The target is UPF0297 protein CHY_0540 from Carboxydothermus hydrogenoformans.

Target sequence: MGEDMEKTMRFGFDKEKNTKHKALLLTIYEALQEKGYNPINQLVGYLLSGDPAYITSHKNARNLIRKIERDELLEELLKVYLERE

Starting nanobody, numbered sequentially along the chain: QVQLQESGGGLVQPGSSLRLSCAASGFTLILLLSHWVRQAPGKGPEWVSSILPSGRYINYATSVKGRFSISRDNPSKTLYLQMNSLRPEDSAVYYCAAYFIDEDDGDIDVHEYRGQGTQVTVSS

Predicted starting complex, target first:
């Protein structure tokens, strides 16, 4: 029976780890909005290119995005999306 | 450096309200996110709510949505949690926590600070 093991592996176990990424992304999202960008478009551009110029320097957002490893963020996002379905 | 001090806990009857406060003191750092976490005996920590310094992007755990309200007063550097319609299952030690930027090191570092907690007990 693998059912109990599968339930204990639900994504919710990582909530404390996710709080730091959430804090950084929300701050960056808000900074991009305040500068008139579409935040999702800019974040996607950054994730695809690795070019921090996509991210405004407003409110330290450009420096903050460097504190997130892109591969770790992409992995987290994929896990959240796949867990929903 | 940065110190977070929770207050406002206590023993109350079911259906009562409490307002928790979390005062920040120490050197001025740039605040990124404030949040509340609670921990009941024998259980793991449970995230409760979070807020940006702007007051935007307020989120709540499903178990408290509609009953709890997070807010902050930026001039006093104080975070609040208004807890209404309290239930016995809300009994826990409540911790405030926050992420800050340290700009004085010549580089940007992100640090989490957490208070010592305040006990909330809801029982007859």
């Amino acid at each position: 029976m693998g059912e109990d093991m599968e339930k204990t592996m639900r994504f919710g176990f990582d909530k404390e780890k996710n709080t730091k990424h959430k804090a950084l992304l929300l701050t960056i999202y808000e900074a991009l909005q305040e500068k008139g960008y579409n935040p999702i478009n800019q974040l996607v551009g950054y994730l695809l290119s690795g070019d921090p110029a996509y991210i405004t320097s407003h409110k330290n957002a450009r420096n903050l995005i460097r504190k997130i490893e892109r591969d770790e963020l992409l992995e987290e996002l994929l896990k959240v999306y796949l867990e929903r379905e | 450096q940065v110190q977070l001090q929770e207050s406002g806990g206590g023993l109350v009857q079911p259906g009562s309200s409490l307002r928790l406060s979390c005062a920040a003191s120490g050197f001025t750092l740039i605040l990124l996110l404030s949040h509340w976490v609670r921990q009941a005996p024998g259980k793991g920590p449970e995230w409760v709510s979070s807020i940006l310094p702007s007051g935007r992007y307020i989120n709540y755990a499903t178990s408290v949505k509609g009953r709890f309200s997070i807010s902050r007063d930026n001039p006093s550097k104080t975070l609040y949690l208004q807890m209404n319609s309290l239930r016995p299952e809300d009994s826990a030690v409540y911790y405030c926590a926050a992420y800050f930027i340290d700009e004085d090191d010549g580089d940007i570092d992100v640090h989490e600070y957490r208070g010592q907690g305040t006990q909330v007990t809801v029982s007859s």

All structures and binding effects described here were computed, not measured.

## Candidate 1: L33Y/R56G

Swapping L33Y in CDR1 together with R56G in CDR2 was predicted to impair binding. L33 had rested on target A23, and the larger tyrosine also reached T19 and L26, while glycine gave up the arginine's contact with target E30. The binder shifted, and its Y57 lost a hydrogen bond to target Q33. Either swap could have been responsible, and the starting design remained the parent.

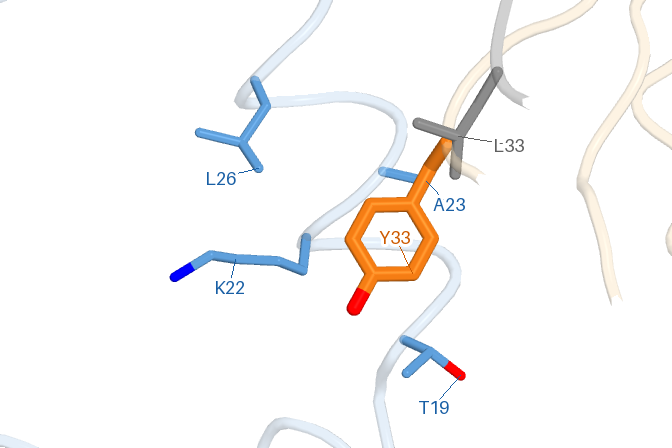
L33Y beside target T19, K22, A23 and L26, with the old side chain gray, the new one orange and target residues blue. Here and below, any dashes link polar atoms that lie close in one sampled model; a bond that most other predictions lack is treated as absent in the text.

## Candidate 2: I30T/L32I

The CDR1 pair I30T/L32I came out behind the parent in the prediction. I30 had only grazed target N60, and threonine made no lasting contact. L32 had spanned target T27 and L64, whereas isoleucine kept T27, adding a backbone hydrogen bond, and let go of L64. Binder Y57 also left target L26, and binder I101 left N60. The new framework contacts that appeared apparently did not make up for these losses.

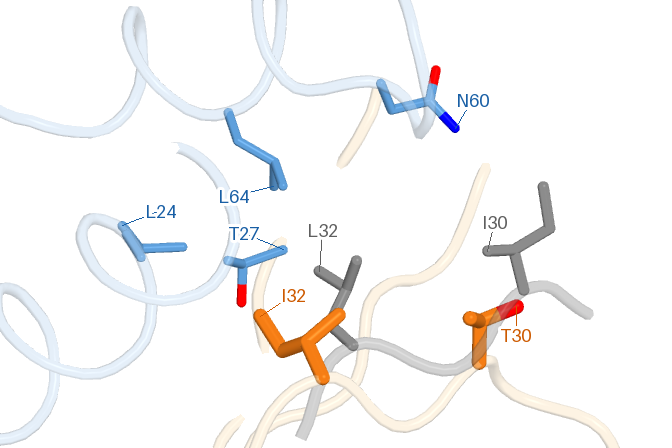
I30T and L32I with target L24, T27, N60 and L64.

## Candidate 3: L32I

On its own, L32I left predicted binding about the same and was not kept. Isoleucine, which branches closer to the backbone, traded leucine's packing on target T27 and L64 for light touches on A23, L24 and T27. CDR3 lost contacts with target N60 and K67, while binder R56 and T62 gained hydrogen bonds to target Q33 and D14. By comparison, I30T seemed to have been the liability in the previous pair.

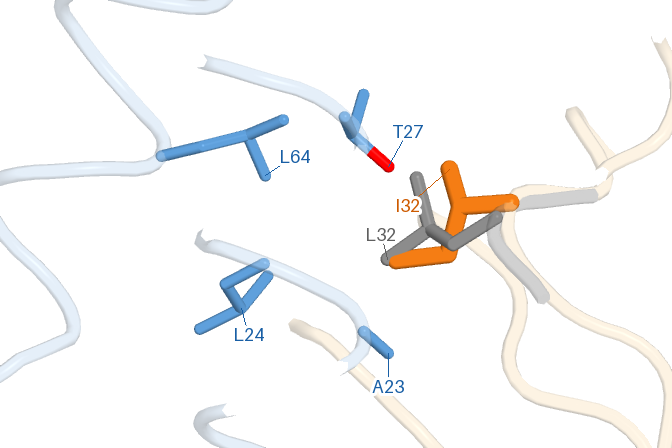
L32I among target A23, L24, T27 and L64.

## Candidate 4: L32I/D109E

Combining L32I with the CDR3 swap D109E probably made the design less likely to bind, by the model. I32 again sat loosely, near target L24 and T27, and either acid at binder position 109 merely brushed target K67. Binder I101 came off target N60 and binder V110 off K20, while the framework picked up contacts. Nothing at position 109 itself explained the likely decline, and the parent stayed.

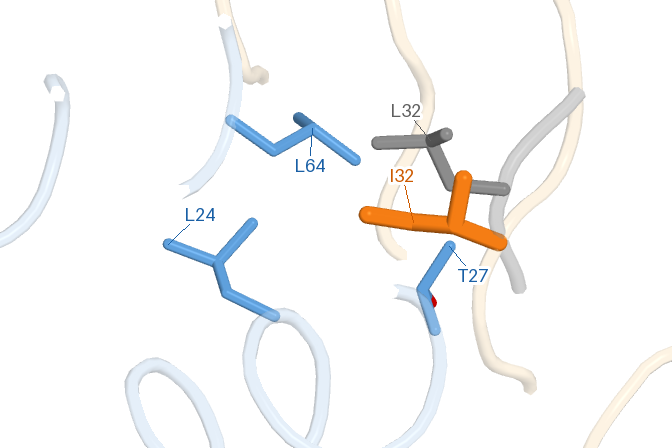
L32I next to target L24, T27 and L64.

## Candidate 5: R56G/F100Y

With R56G in CDR2 and F100Y in CDR3, the modelled interaction was essentially unchanged. Glycine removed the arginine's packing against target E30, and neither aromatic ring at position 100 engaged the target steadily. This suggested that R56 contributed little in this pose, although the two swaps could have offset each other. Neither was carried forward.

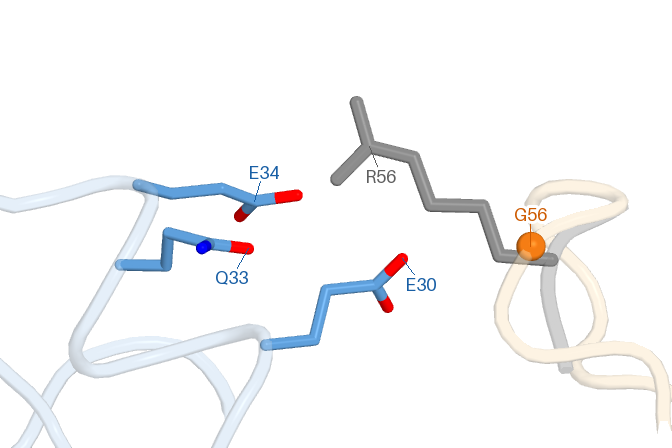
R56G facing target E30, Q33 and E34.

## Candidate 6: L32I/L33Y

The neighboring CDR1 swaps L32I/L33Y were predicted to improve binding, and this design became the parent. In a shifted pose, I32 packed against target T27 and made a backbone hydrogen bond to it, without leucine's contact with L64. Y33 covered target L26 as well as A23. Binder I108 lost its packing on target K67.

A tyrosine ring offers a broad surface to lay over a small alanine and the leucine one helical turn away. Since L32I alone had been neutral, the gain appeared to need Y33. Yet Y33 had fared poorly alongside L32 and G56, so its value probably depended on the surrounding residues.

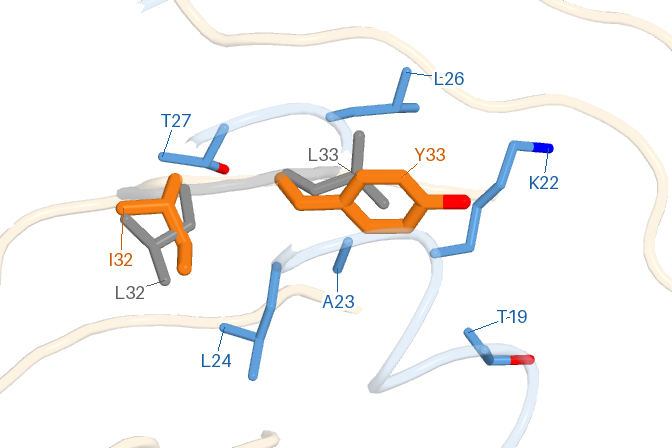
L32I and L33Y, with the old binder laid onto the new pose, against target T19, K22, A23, L24, L26 and T27.

## Candidate 7: I32S/Y33W

Changing the same positions by I32S/Y33W made the design far less likely to bind, by the model. The binder could not be placed reliably, so there were no new contacts to compare with the parent's on target T27, A23 and L26. Serine may have offered too little nonpolar surface, or tryptophan may have been too bulky against the helix. Both swaps were dropped.

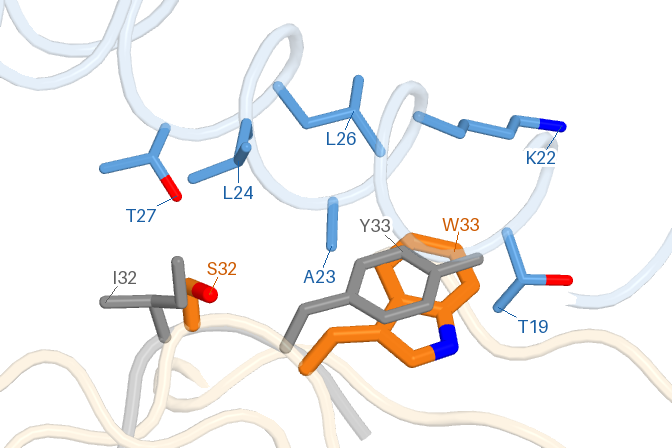
I32S and Y33W shown with target T19, K22, A23, L24, L26 and T27.

## Candidate 8: E103L

The CDR3 swap E103L was computed to be unfavorable and was discarded. Glutamate had only skimmed target N60, whereas leucine packed against it, and further contacts appeared, including binder Y33 with target T19 and binder I108 with K67. The contacts therefore did not explain the result. Possibly this spot beside a polar loop residue suited a side chain that could stay hydrated or accept a hydrogen bond.

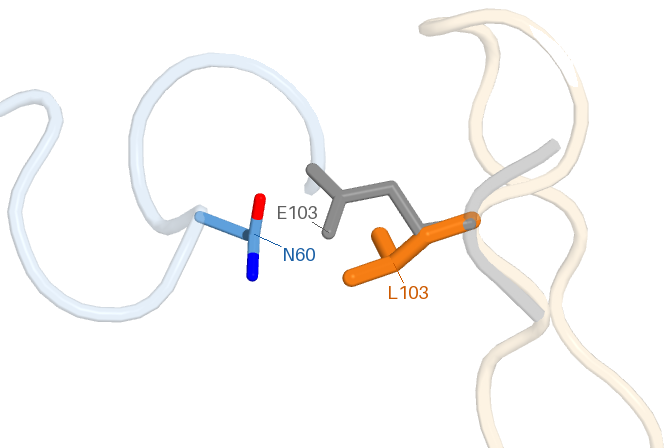
E103L near target N60, with the old binder laid onto the new pose.

## Candidate 9: H35Q/L52N

The modelled interaction got weaker with H35Q in CDR1 and L52N in CDR2. Glutamine, like histidine, hardly reached target T19. L52 had lain against target L26 and E30, and asparagine replaced that packing with a hydrogen bond to E30. The binder moved, pulling its I32 off target T27 and breaking the bond from its Y57 to Q33, although I32 and Y33 found other partners. Losing the nonpolar cover over L26 was a plausible cause, but H35Q could not be cleared, and neither swap was kept.

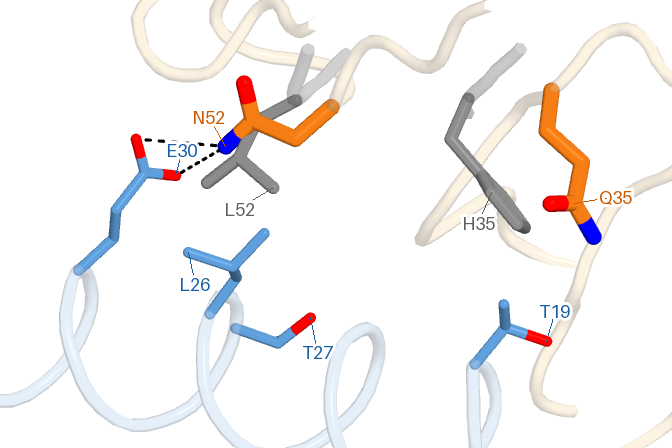
H35Q and L52N along target T19, L26, T27 and E30.

## Candidate 10: R56G/D102E

Pairing R56G with the CDR3 swap D102E came out level in the prediction, so the parent stood. In this parent, R56 formed salt bridges with target E30 and E34, and glycine erased them. Position 102 had no stable contact with either acid in place. Exposed salt bridges often yield little net energy because water competes for the charges, which may be why their loss was tolerated.

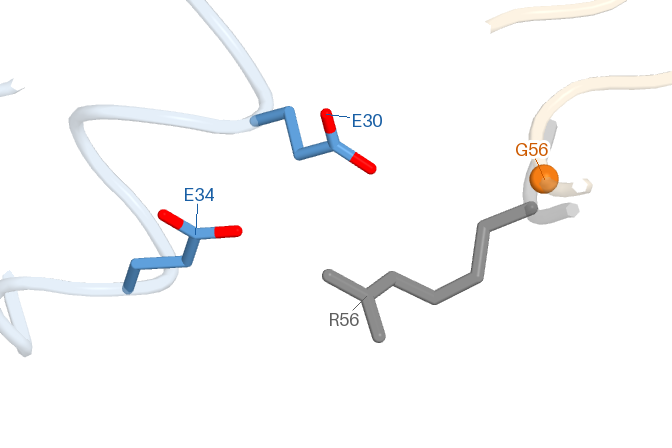
R56G opposite target E30 and E34.

## Candidate 11: Y99W/E103L

The CDR3 combination Y99W/E103L was predicted to impair binding severely and was set aside. Y99 had nestled against target T19, K20 and A23 and hydrogen-bonded to the K20 backbone, but after the swaps no trustworthy pose emerged. E103L alone had done less harm, which implicated Y99W, at least in this pairing. Tryptophan lacks the hydroxyl, and its wider ring may not have fitted so close to the helix.

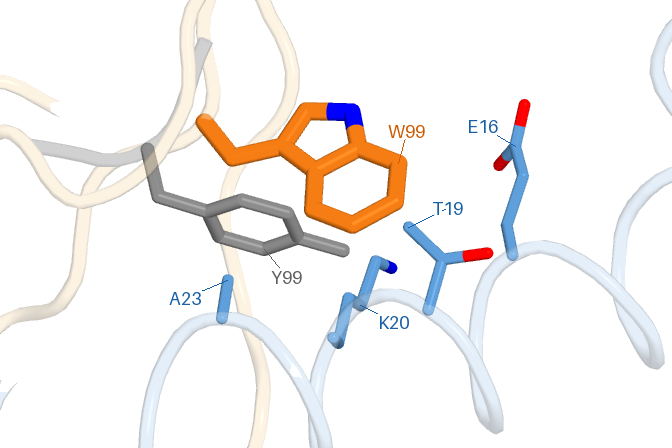
Y99W with target E16, T19, K20 and A23.

## Candidate 12: I101L

I101L, also in CDR3, came out behind in the prediction and was not retained. Isoleucine had leaned on target N60, while leucine settled on L64 instead. Binder Y57 lost its packing on target L26, and a new salt bridge from binder D109 to target K67 evidently did not compensate. The two side chains are alike in size and polarity, so the position of the branch probably mattered.

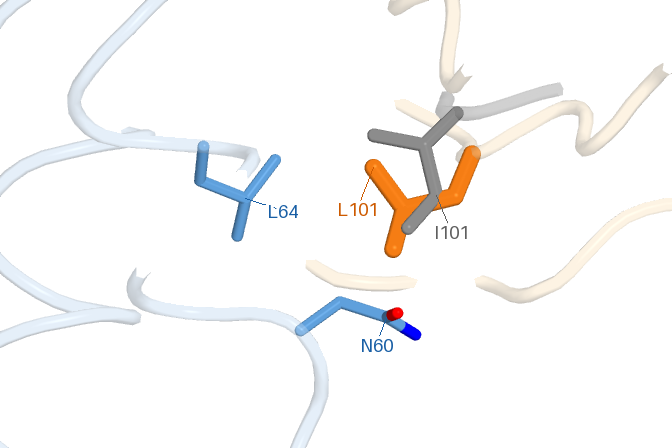
I101L beside target N60 and L64.

## Candidate 13: D102E

Taken alone, D102E was computed to be slightly favorable, and it entered the parent. The swap lengthened this CDR3 side chain by one methylene and kept its charge. Neither version held a contact with the target, leaving the small gain unexplained. Set against candidate 10, it hinted that removing R56 had carried a small cost.

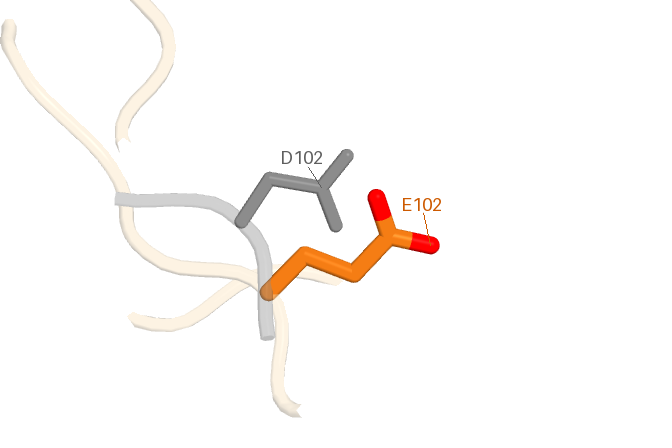
D102E, with no target residue close enough to be drawn.

## Candidate 14: I30T/D104Y

With I30T in CDR1 and D104Y in CDR3, the modelled interaction got slightly stronger, and both swaps were kept. Neither position was in steady contact with the target before or after, so the contacts offered no reason, and neither swap could be credited alone. I30T had looked harmful in candidate 2, so either its effect depended on context or D104Y outweighed it.

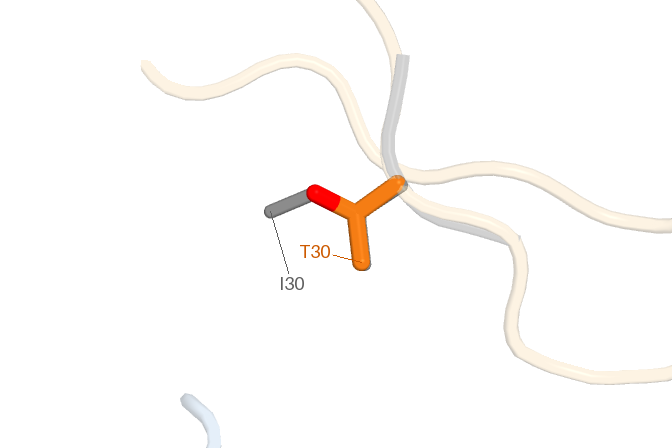
I30T, with no target residue near enough to show.

## The final design

Candidate 14 was the best overall, carrying I30T/L32I/L33Y/D102E/D104Y. It came out far ahead of the starting design in the prediction, and its interface was modelled with moderate confidence.

Final sequence: QVQLQESGGGLVQPGSSLRLSCAASGFTLTLIYSHWVRQAPGKGPEWVSSILPSGRYINYATSVKGRFSISRDNPSKTLYLQMNSLRPEDSAVYYCAAYFIEEYDGDIDVHEYRGQGTQVTVSS

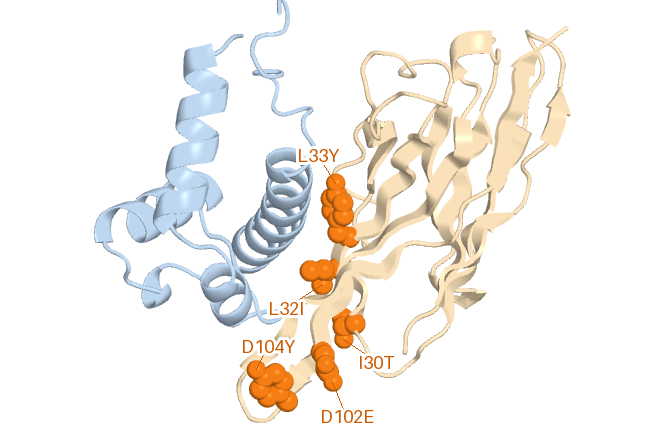
The whole final complex, with the target pale blue, the binder pale orange and side chains that differ from the start as orange spheres.

## What this target wants from a binder

The predictions favored nonpolar and aromatic side chains along the target's helical face from T19 to E30. In CDR1, that meant I32 on target T27 together with Y33 over A23. In CDR2, L52 and Y57 covered target L26 and E30, with hydrogen bonds from binder S54 to E30 and from Y57 to Q33. Binder R56 paired with target E30 and E34, but seemed largely dispensable.

In CDR3, the predictions favored tyrosine at 99, bonded to the target K20 backbone, and isoleucine at 101 and glutamate at 103, both against target N60. Binder V110 lay on target K20 and L24, I108 on the stretch from N60 to K67, and D107 paired with K67, though these binder positions were never varied. Swaps away from the contacts brought only slight predicted gains.

The changes to avoid, by the model, were leucine at 101 or 103, the pair H35Q/L52N, and above all the tryptophan-bearing pairs I32S/Y33W and Y99W/E103L. Side-chain shape and context appeared to matter more than added bulk or extra contacts.